User: The site on this MoaD/ThiS family protein from the Terrabacteria group sets an acidic loop beside aromatic and aliphatic side chains. How can an antibody Fv cover the greasy parts while compensating the carboxylates for lost water?

Target: MAVTVYVASVIQRAVGDQKQLEAEGSTIAELIDDLESRYPGFRAQVSDESGALHRFVNVYLNDEDVRYLQGTGTALSEGDSVSFLPALAGGR

Starting Fv: VH: QVQLQESGPGLVKPSETLSLTCTVSGGSVSSSDYKWGWIRQPPGKGLEWIGSIRGSRGILYNPSLKSRVTISVDTSKNQFSLKMNSMTAADTAVYYCARIEREPLPGGGIRPSSVFDYWGQGTLVTVSS VL: QSALTQPPSVSGAPGQRVAISCTGSSANIGGGSSVHWYQQLPRTAPKLLIYGNSNRPSGVPDRFSGSQSGTSASLVITGLQPEDEADYFCQSFEPLLIAYVFGTGTKVTVL

Folding the sequences together gives this model.
């Protein structure tokens, strides 16, 4: 699934200073794998050593926090957007 | 069927804080199935989303307002609330609370987003010196 | 944050067709975000009319239809009725800001 990814400024260095890019995956976990394969070090910005999302990072599928969905197992569809935001920003 | 009702003062002085409460019946504010939101409409003008909350921690704010807005939930009263600091005449509006639901049956290739499917009747808030 | 642009007013005689445009940008509608439409009858709260560009909730007459193309969306009312006199608002989503954006509103007048 091709999706548009948005990243907050604190993560942008890990993806070549881009705030918006295209990525592929059938789930959030696969999307993170795709981004890691192209931008080594990306996974460490958004996941802990266990593979769980950092509590300091919110991941939105469109307008929904994936923690209220299936977490990193959340399925993606063509045309979706995925945003990686710092939790300390109060939902931005 | 879910019903929402706004309550709070109709008049606020400039620079003071607006405090509104939305009472929900026929549903639960603590349910993870829905978000709960605040929207305002200046007289004779369009709609502006203020913010939303899912559960106690899933809070989103309109970026243009977020520095002065707080949304919270009181599960014991089945209510959610809006506080807006530093009110000015430009904040005079009808304030609505609403339930926010995931878009039903999203089509492939479309980026879905939630709908505001049930609204309160609205309450006019006038900011006057 | 940007609002979606709508004509301030449109009018038609009973039985006629009116169309309401909703113009966004590549940050919302043009990026593929859904468009929803709300009807606000005089002195009432908005009511969901169309969701996901073109879907009607139960109870909404089929004379209301929605579509999307490029950076814009359209609401069409055919067979215009006196009770359709209301304000109509579009709404979309801007993922970069994680924000809902509403249109400027269109008053429909039935002549």
């Amino acid at each position: 699934m091709a999706v548009t990814v948005y990243v907050a400024s604190v993560i942008q260095r890990a993806v070549g200073d881009q705030k918006q890019l295209e990525a592929e995956g059938s789930t959030i976990a696969e999307l993170i794998d795709d981004l890691e394969s192209r931008y080594p070090g990306f996974r460490a910005q958004v996941s802990d050593e266990s593979g769980a999302l950092h509590r300091f990072v919110n991941v939105y599928l469109n307008d929904e926090d994936v923690r209220y969905l299936q977490g990193t197992g959340t399925a993606l569809s063509e045309g979706d957007s995925v945003s990686f935001l710092p939790a300390l920003a109060g939902g931005r | 069927q879910v019903q929402l009702q706004e309550s709070g003062p109709g008049l606020v002085k400039p620079s003071e804080t607006l405090s509104l409460t939305c009472t929900v019946s026929g549903g639960s504010v603590s349910s993870s199935d829905y978000k709960w939101g605040w929207i305002r409409q200046p007289p004779g003008k369009g709609l502006e989303w203020i913010g939303s909350i899912r559960g106690s921690r899933g809070i989103l704010y309109n970026p243009s307002l977020k520095s002065r807005v707080t949304i919270s939930v009181d599960t014991s009263k089945n209510q959610f609330s809006l506080k807006m600091n530093s009110m000015t005449a430009a904040d005079t509006a009808v304030y609505y609370c609403a339930r926010i639901e995931r878009e039903p049956l999203p089509g492939g290739g479309i980026r879905p987003s939630s709908v505001f499917d049930y609204w309160g009747q609205g309450t006019l808030v006038t900011v006057s010196s | 944050q940007s609002a979606l642009t709508q004509p301030p007013s449109v009018s038609g005689a009973p039985g006629q067709r009116v169309a309401i445009s909703c113009t966004g940008s590549s940050a919302n509608i043009g990026g593929g975000s859904s468009v929803h439409w709300y009807q606000q009858l005089p002195r009432t709260a908005p009511k969901l009319l169309i969701y996901g560009n073109s879907n009607r909730p139960s109870g909404v007459p089929d004379r209301f239809s929605g579509s999307q193309s490029g950076t814009s969306a359209s609401l069409v009312i055919t067979g215009l009725q006196p009770e359709d006199e209301a304000d109509y608002f579009c709404q979309s989503f801007e993922p970069l800001l994680i924000a809902y954006v509403f249109g400027t509103g269109t008053k429909v007048t039935v002549l």

Reply: Each effect comes from assessing a predicted interface, so structures and outcomes are computed, not measured. Numbering is sequential along each chain. Binder residues carry VH or VL; all others are the target's.

User: Take VH I100V with VL I98F. VH I100 has no steady target contact, while VL I98 rests against Y60 and L85. Would this variant bind less well than the start?

Reply: Yes, far less well in the prediction, so the start remains the incumbent, the design to beat. No reliable pose emerges, and neither replacement can be singled out.

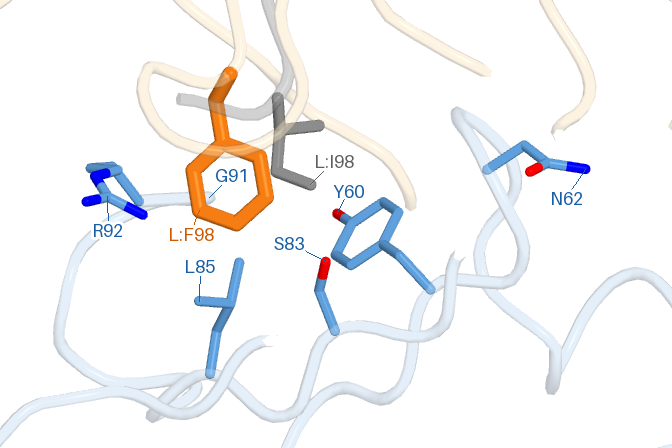
VL I98F is overlaid on the earlier pose near Y60 and L85, with the old side chain gray, the new orange and target residues blue. The close-ups each come from a single predicted structure, whose polar contacts are dashed; some don't hold up in repeat predictions, and the text doesn't count them.

User: VH R57 grazes Y68, and VL F93 lies against N62 and D63. With VH R57G and VL F93L, would the complex be more or less stable?

Reply: Far less stable, as modelled, with no dependable pose. Losing the ring against the acidic loop may matter, as may glycine's flexibility.

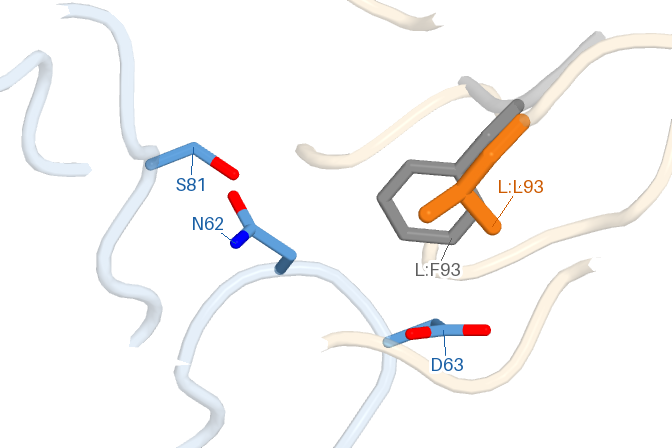
VL F93L is overlaid on the earlier pose near N62 and D63.

User: Is VH K35Y with VH G108Y a downgrade? VH K35 forms a salt bridge with D63 and hydrogen-bonds to its backbone; VH G108 brushes E78.

Reply: Yes, a large predicted downgrade, with uncertain placement. Tyrosine cannot supply lysine's positive charge, a plausible cost beside D63.

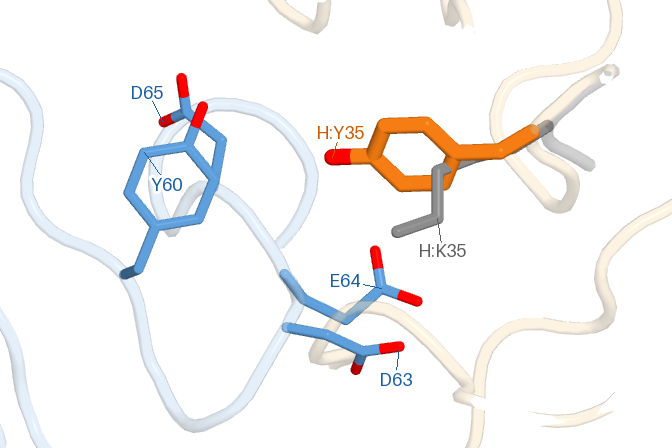
VH K35Y is overlaid on the earlier pose near D63 and E64.

User: VH S32 skims Y68, and VL L97 makes no lasting contact. Should I prioritize VH S32L with VL L97I?

Reply: No, predicted binding falls sharply. No trustworthy pose results, and those sparse contacts do not explain the loss.

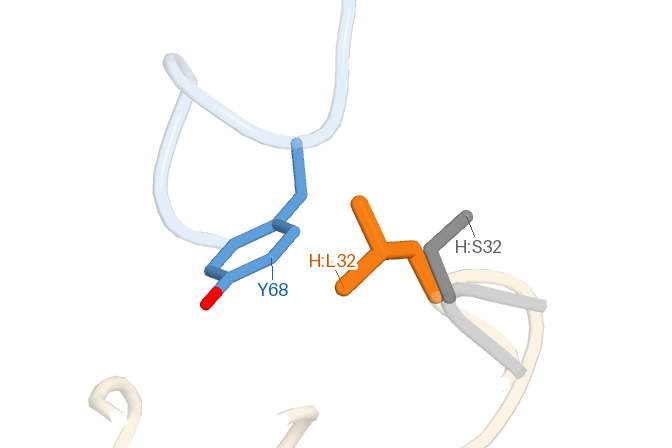
VH S32L is overlaid on the earlier pose near Y68.

User: VH G109 shares a backbone hydrogen bond with E78, and VL F93 covers N62 and D63. Would VH G109Y with VL F93L bind less well?

Reply: Yes, it is expected to bind far less well, and its pose is unresolved. Both rounds containing VL F93L fare badly, casting suspicion on it, though glycine may also permit the backbone shape that reaches E78.

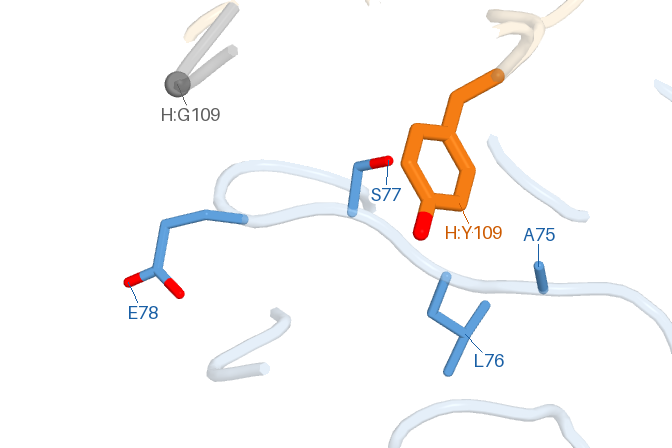
VH G109Y is overlaid on the earlier pose near S77 and E78.

User: VH S114 hydrogen-bonds to D63 and E64, while VL P95 sits against Y6 and S81. Would VH S114R with VL P95V make the complex more or less stable?

Reply: Much less stable, by prediction, without a credible pose. Arginine may be too long for serine's place despite its complementary charge, or losing proline may loosen CDR-L3.

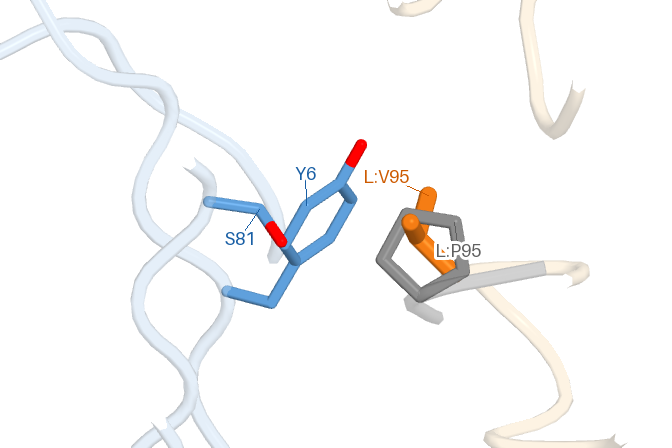
VL P95V is overlaid on the earlier pose near Y6 and S81.

User: Should VH R57D, VH G58P, VH E103K and VL I98F together count as a downgrade? The first two old residues graze Y68, the third lacks steady contact, and the fourth meets Y60 and L85.

Reply: No, a predicted upgrade, and all four enter the incumbent. VL F98 keeps Y60 and L85 and adds D63 and S83. The new VH residues make no steady contact, and VH R111 loses its hydrogen bond to S81. The broader ring plausibly helps, but it also appears in the poor first round, so its companions matter.

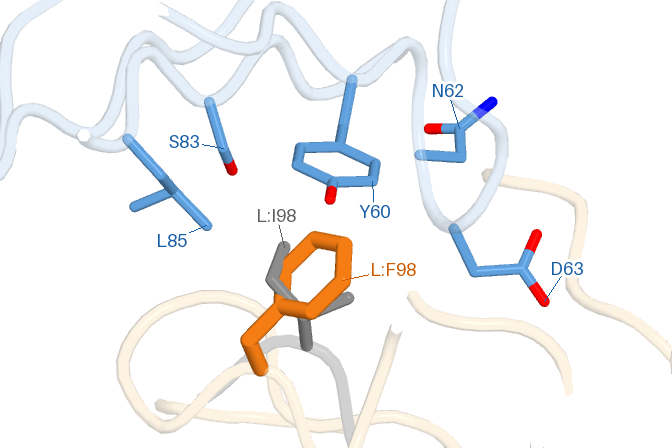
VL I98F is shown with Y60, D63, S83 and L85.

User: Should I prioritize VH P58Y, VH S113H, VH S114N and VL F98L? VH P58 lacks steady contact, VH S113 brushes D63, VH S114 bonds to D63 and E64, and VL F98 spans the patch just described.

Reply: No, computed binding drops steeply. The pose shifts: VH Y58 bonds to the backbone of D63 and D65, and VH H113 to N62. However, VH N114 only skims the loop, VH K35 loses its bond to D63's backbone, and VL L98 retains just Y60 and L85. The new bonds apparently cannot repay those losses.

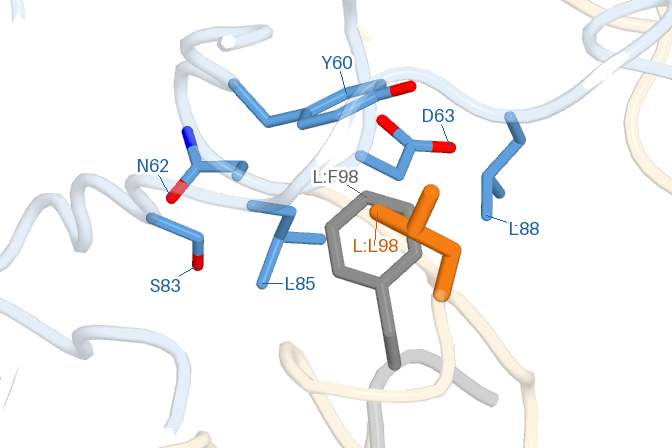
VL F98L is shown with Y60, S83 and L85.

User: Would VH Y61R, VH G108Y, VH S114H and VL L96D weaken binding? The first two old residues graze R92 and E78 respectively, VH S114 holds D63 and E64, and VL L96 leans on Y6 and K19.

Reply: Yes, greatly, in the prediction, leaving no reliable pose. Histidine may crowd the acidic loop, and aspartate may cover Y6 poorly.

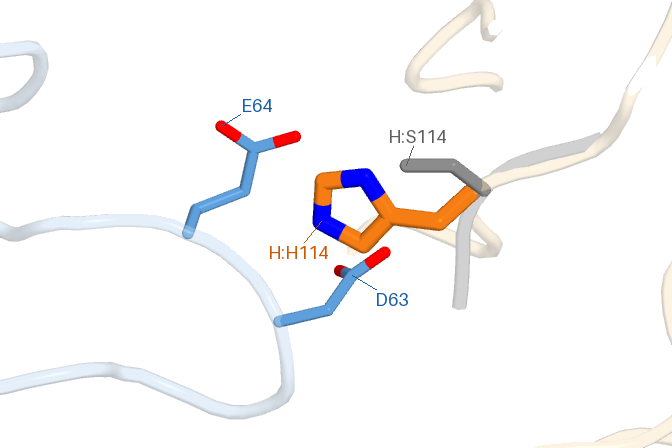
VH S114H is overlaid on the earlier pose near D63 and E64.

User: With VH R102G, VH S114P, VL L96I and VL F98L, is the complex more or less stable? VH R102 lies against E64; the others engage the acidic loop, Y6 and K19, and the Y60 patch respectively.

Reply: Less stable, as computed. In a shifted pose, VH G102 leaves E64, VH P114 touches D63 without hydrogen bonding, VL I96 loses K19, and VL L98 trades D63 and S83 for A89. Proline has neither a hydroxyl nor a backbone NH to offer, which probably contributes.

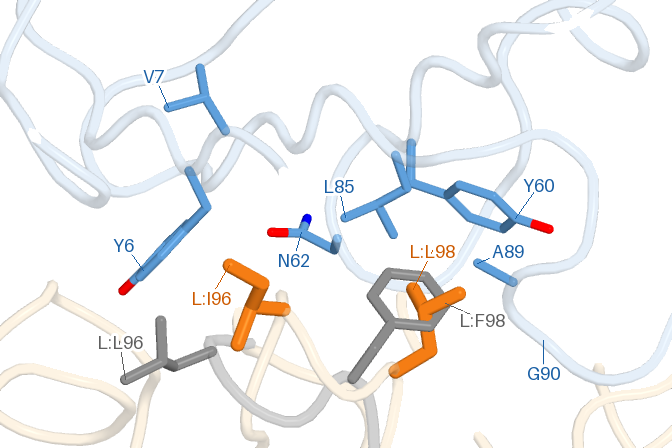
VL F98L and VL L96I are shown with Y6, Y60 and L85.

User: VL L96 contacts Y6 and K19, and VL Y100 touches and hydrogen-bonds to D63. Is VL L96F with VL Y100L a downgrade?

Reply: Yes, a large one by prediction, with the pose undetermined. Leucine cannot replace tyrosine's bond to D63, a likely cost, although added bulk near Y6 could also hurt.

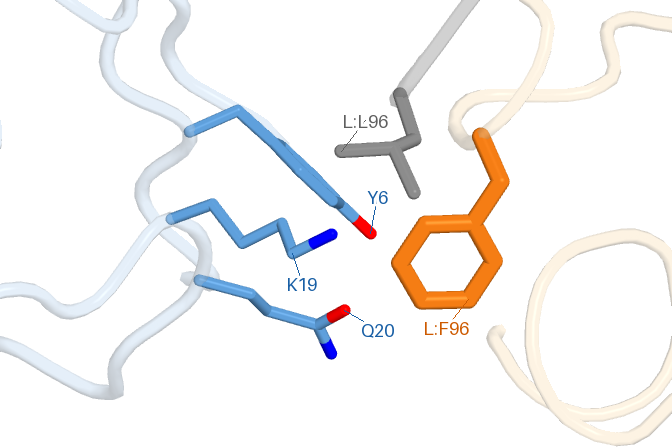
VL L96F is overlaid on the earlier pose near Y6 and K19.

User: VH S113 brushes D63, and VL F93 rests on N62 and D63. Does VH S113N with VL F93Y deserve priority?

Reply: No, expected binding falls a long way. Both new residues keep the old contacts, but VL P95 loses S81 and VL F98 loses D63. The added hydroxyl may nudge CDR-L3, though these changes hardly explain so large a drop.

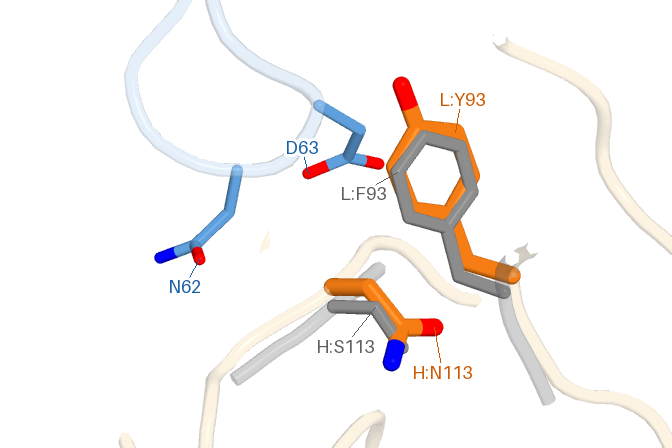
VL F93Y and VH S113N are shown with N62 and D63.

User: Would VH S32Y, VH Y61D, VH S114Y and VL L96W bind less well? In order, the old residues now rest on Y68, graze R92, bond to D63 and E64, and cover Y6 and K19.

Reply: Yes, modelled binding is far weaker. No dependable pose is available, but large rings may overfill places that suit serine and leucine.

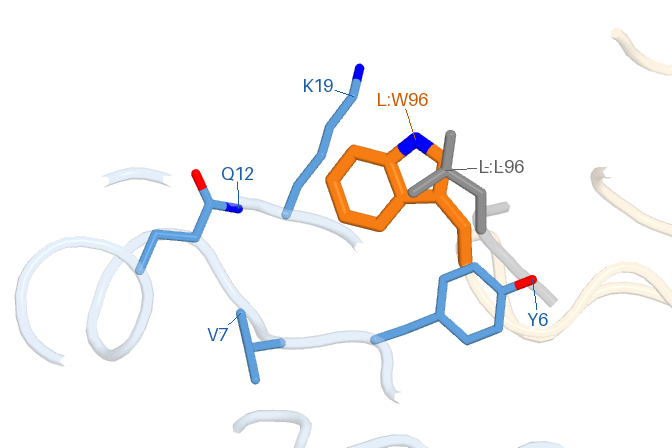
VL L96W is shown with Y6 and K19.

User: Do VH G109A, VH R111K, VL L96G and VL F98Y raise or lower the complex's stability? VH G109 bonds to E78, VH R111 lies along N62 and S81, and the VL pair cover the Y6 and Y60 patches.

Reply: They lower predicted stability. The pose moves, and VL Y98 gains a bond to D63's backbone but loses S83. VH A109 releases E78, VH K111 moves to D80, and VL G96 scarcely reaches Y6. The scattered losses seem to outweigh the gain.

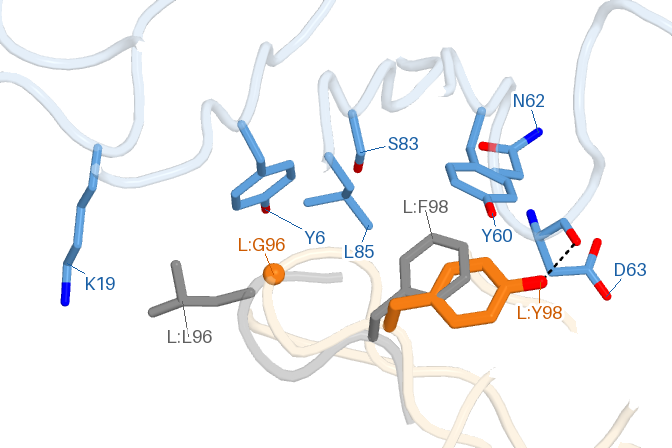
VL F98Y and VL L96G are shown with Y6, Y60 and D63.

User: VH P112 presses on N62, while VL E94 has no steady contact. Is VH P112I with VL E94D a downgrade?

Reply: No, a predicted upgrade, and both are carried forward. VH I112 makes a backbone hydrogen bond to N62, VL D94 has no steady contact, and VL F98 loses D63. Replacing proline frees a backbone NH, which may explain the gain, although neither replacement is tested alone.

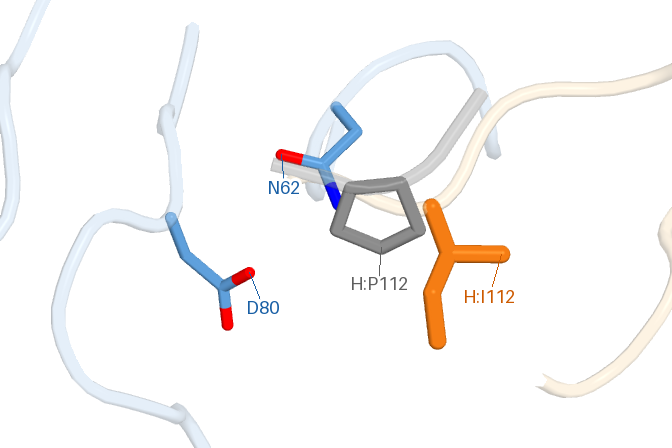
VH P112I is shown with N62 and D80.

User: Which design comes out best?

Reply: This incumbent, predicted to bind far better than the start. It carries VH R57D, VH G58P, VH E103K, VH P112I, VL E94D and VL I98F.

Final Fv: VH: QVQLQESGPGLVKPSETLSLTCTVSGGSVSSSDYKWGWIRQPPGKGLEWIGSIRGSDPILYNPSLKSRVTISVDTSKNQFSLKMNSMTAADTAVYYCARIERKPLPGGGIRISSVFDYWGQGTLVTVSS VL: QSALTQPPSVSGAPGQRVAISCTGSSANIGGGSSVHWYQQLPRTAPKLLIYGNSNRPSGVPDRFSGSQSGTSASLVITGLQPEDEADYFCQSFDPLLFAYVFGTGTKVTVL

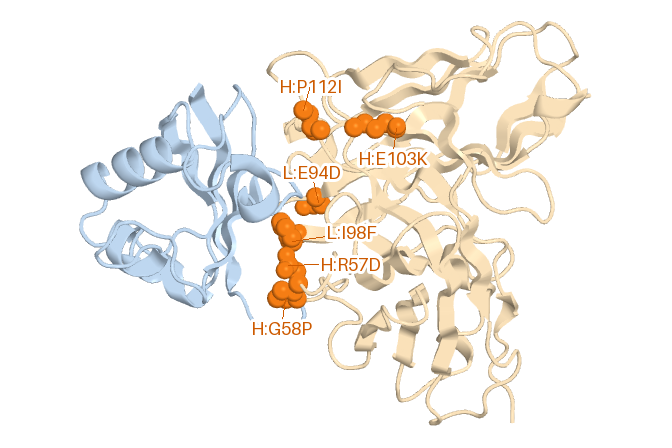
The whole complex shows the target in pale blue, the binder in pale orange and the changed side chains as orange spheres.

User: What does this target want from a binder?

Reply: The predictions favor surrounding D63 and E64 with positive charges and hydrogen-bond donors: VH K35, VH R54, the small VH S114 and VL Y100, with VL F93 packed alongside. They also favor backbone bonds from VH G109 to E78 and VH I112 to N62, with the long VH R111 lying across N62, D80 and S81.

On the strands, they favor nonpolar cover: VL F98 over Y60, S83 and L85, and VL P95 and VL L96 against Y6. At the helix, VH S32 and VH D57 meet Y68, though that aspartate sits near the like-charged D65.

They argue against removing D63's partners or replacing VH S114, VH G109, VL F93 or VL L96, since every variant doing so fares worse. Because replacements always come in groups, these warnings apply more firmly to the combinations than to any single position.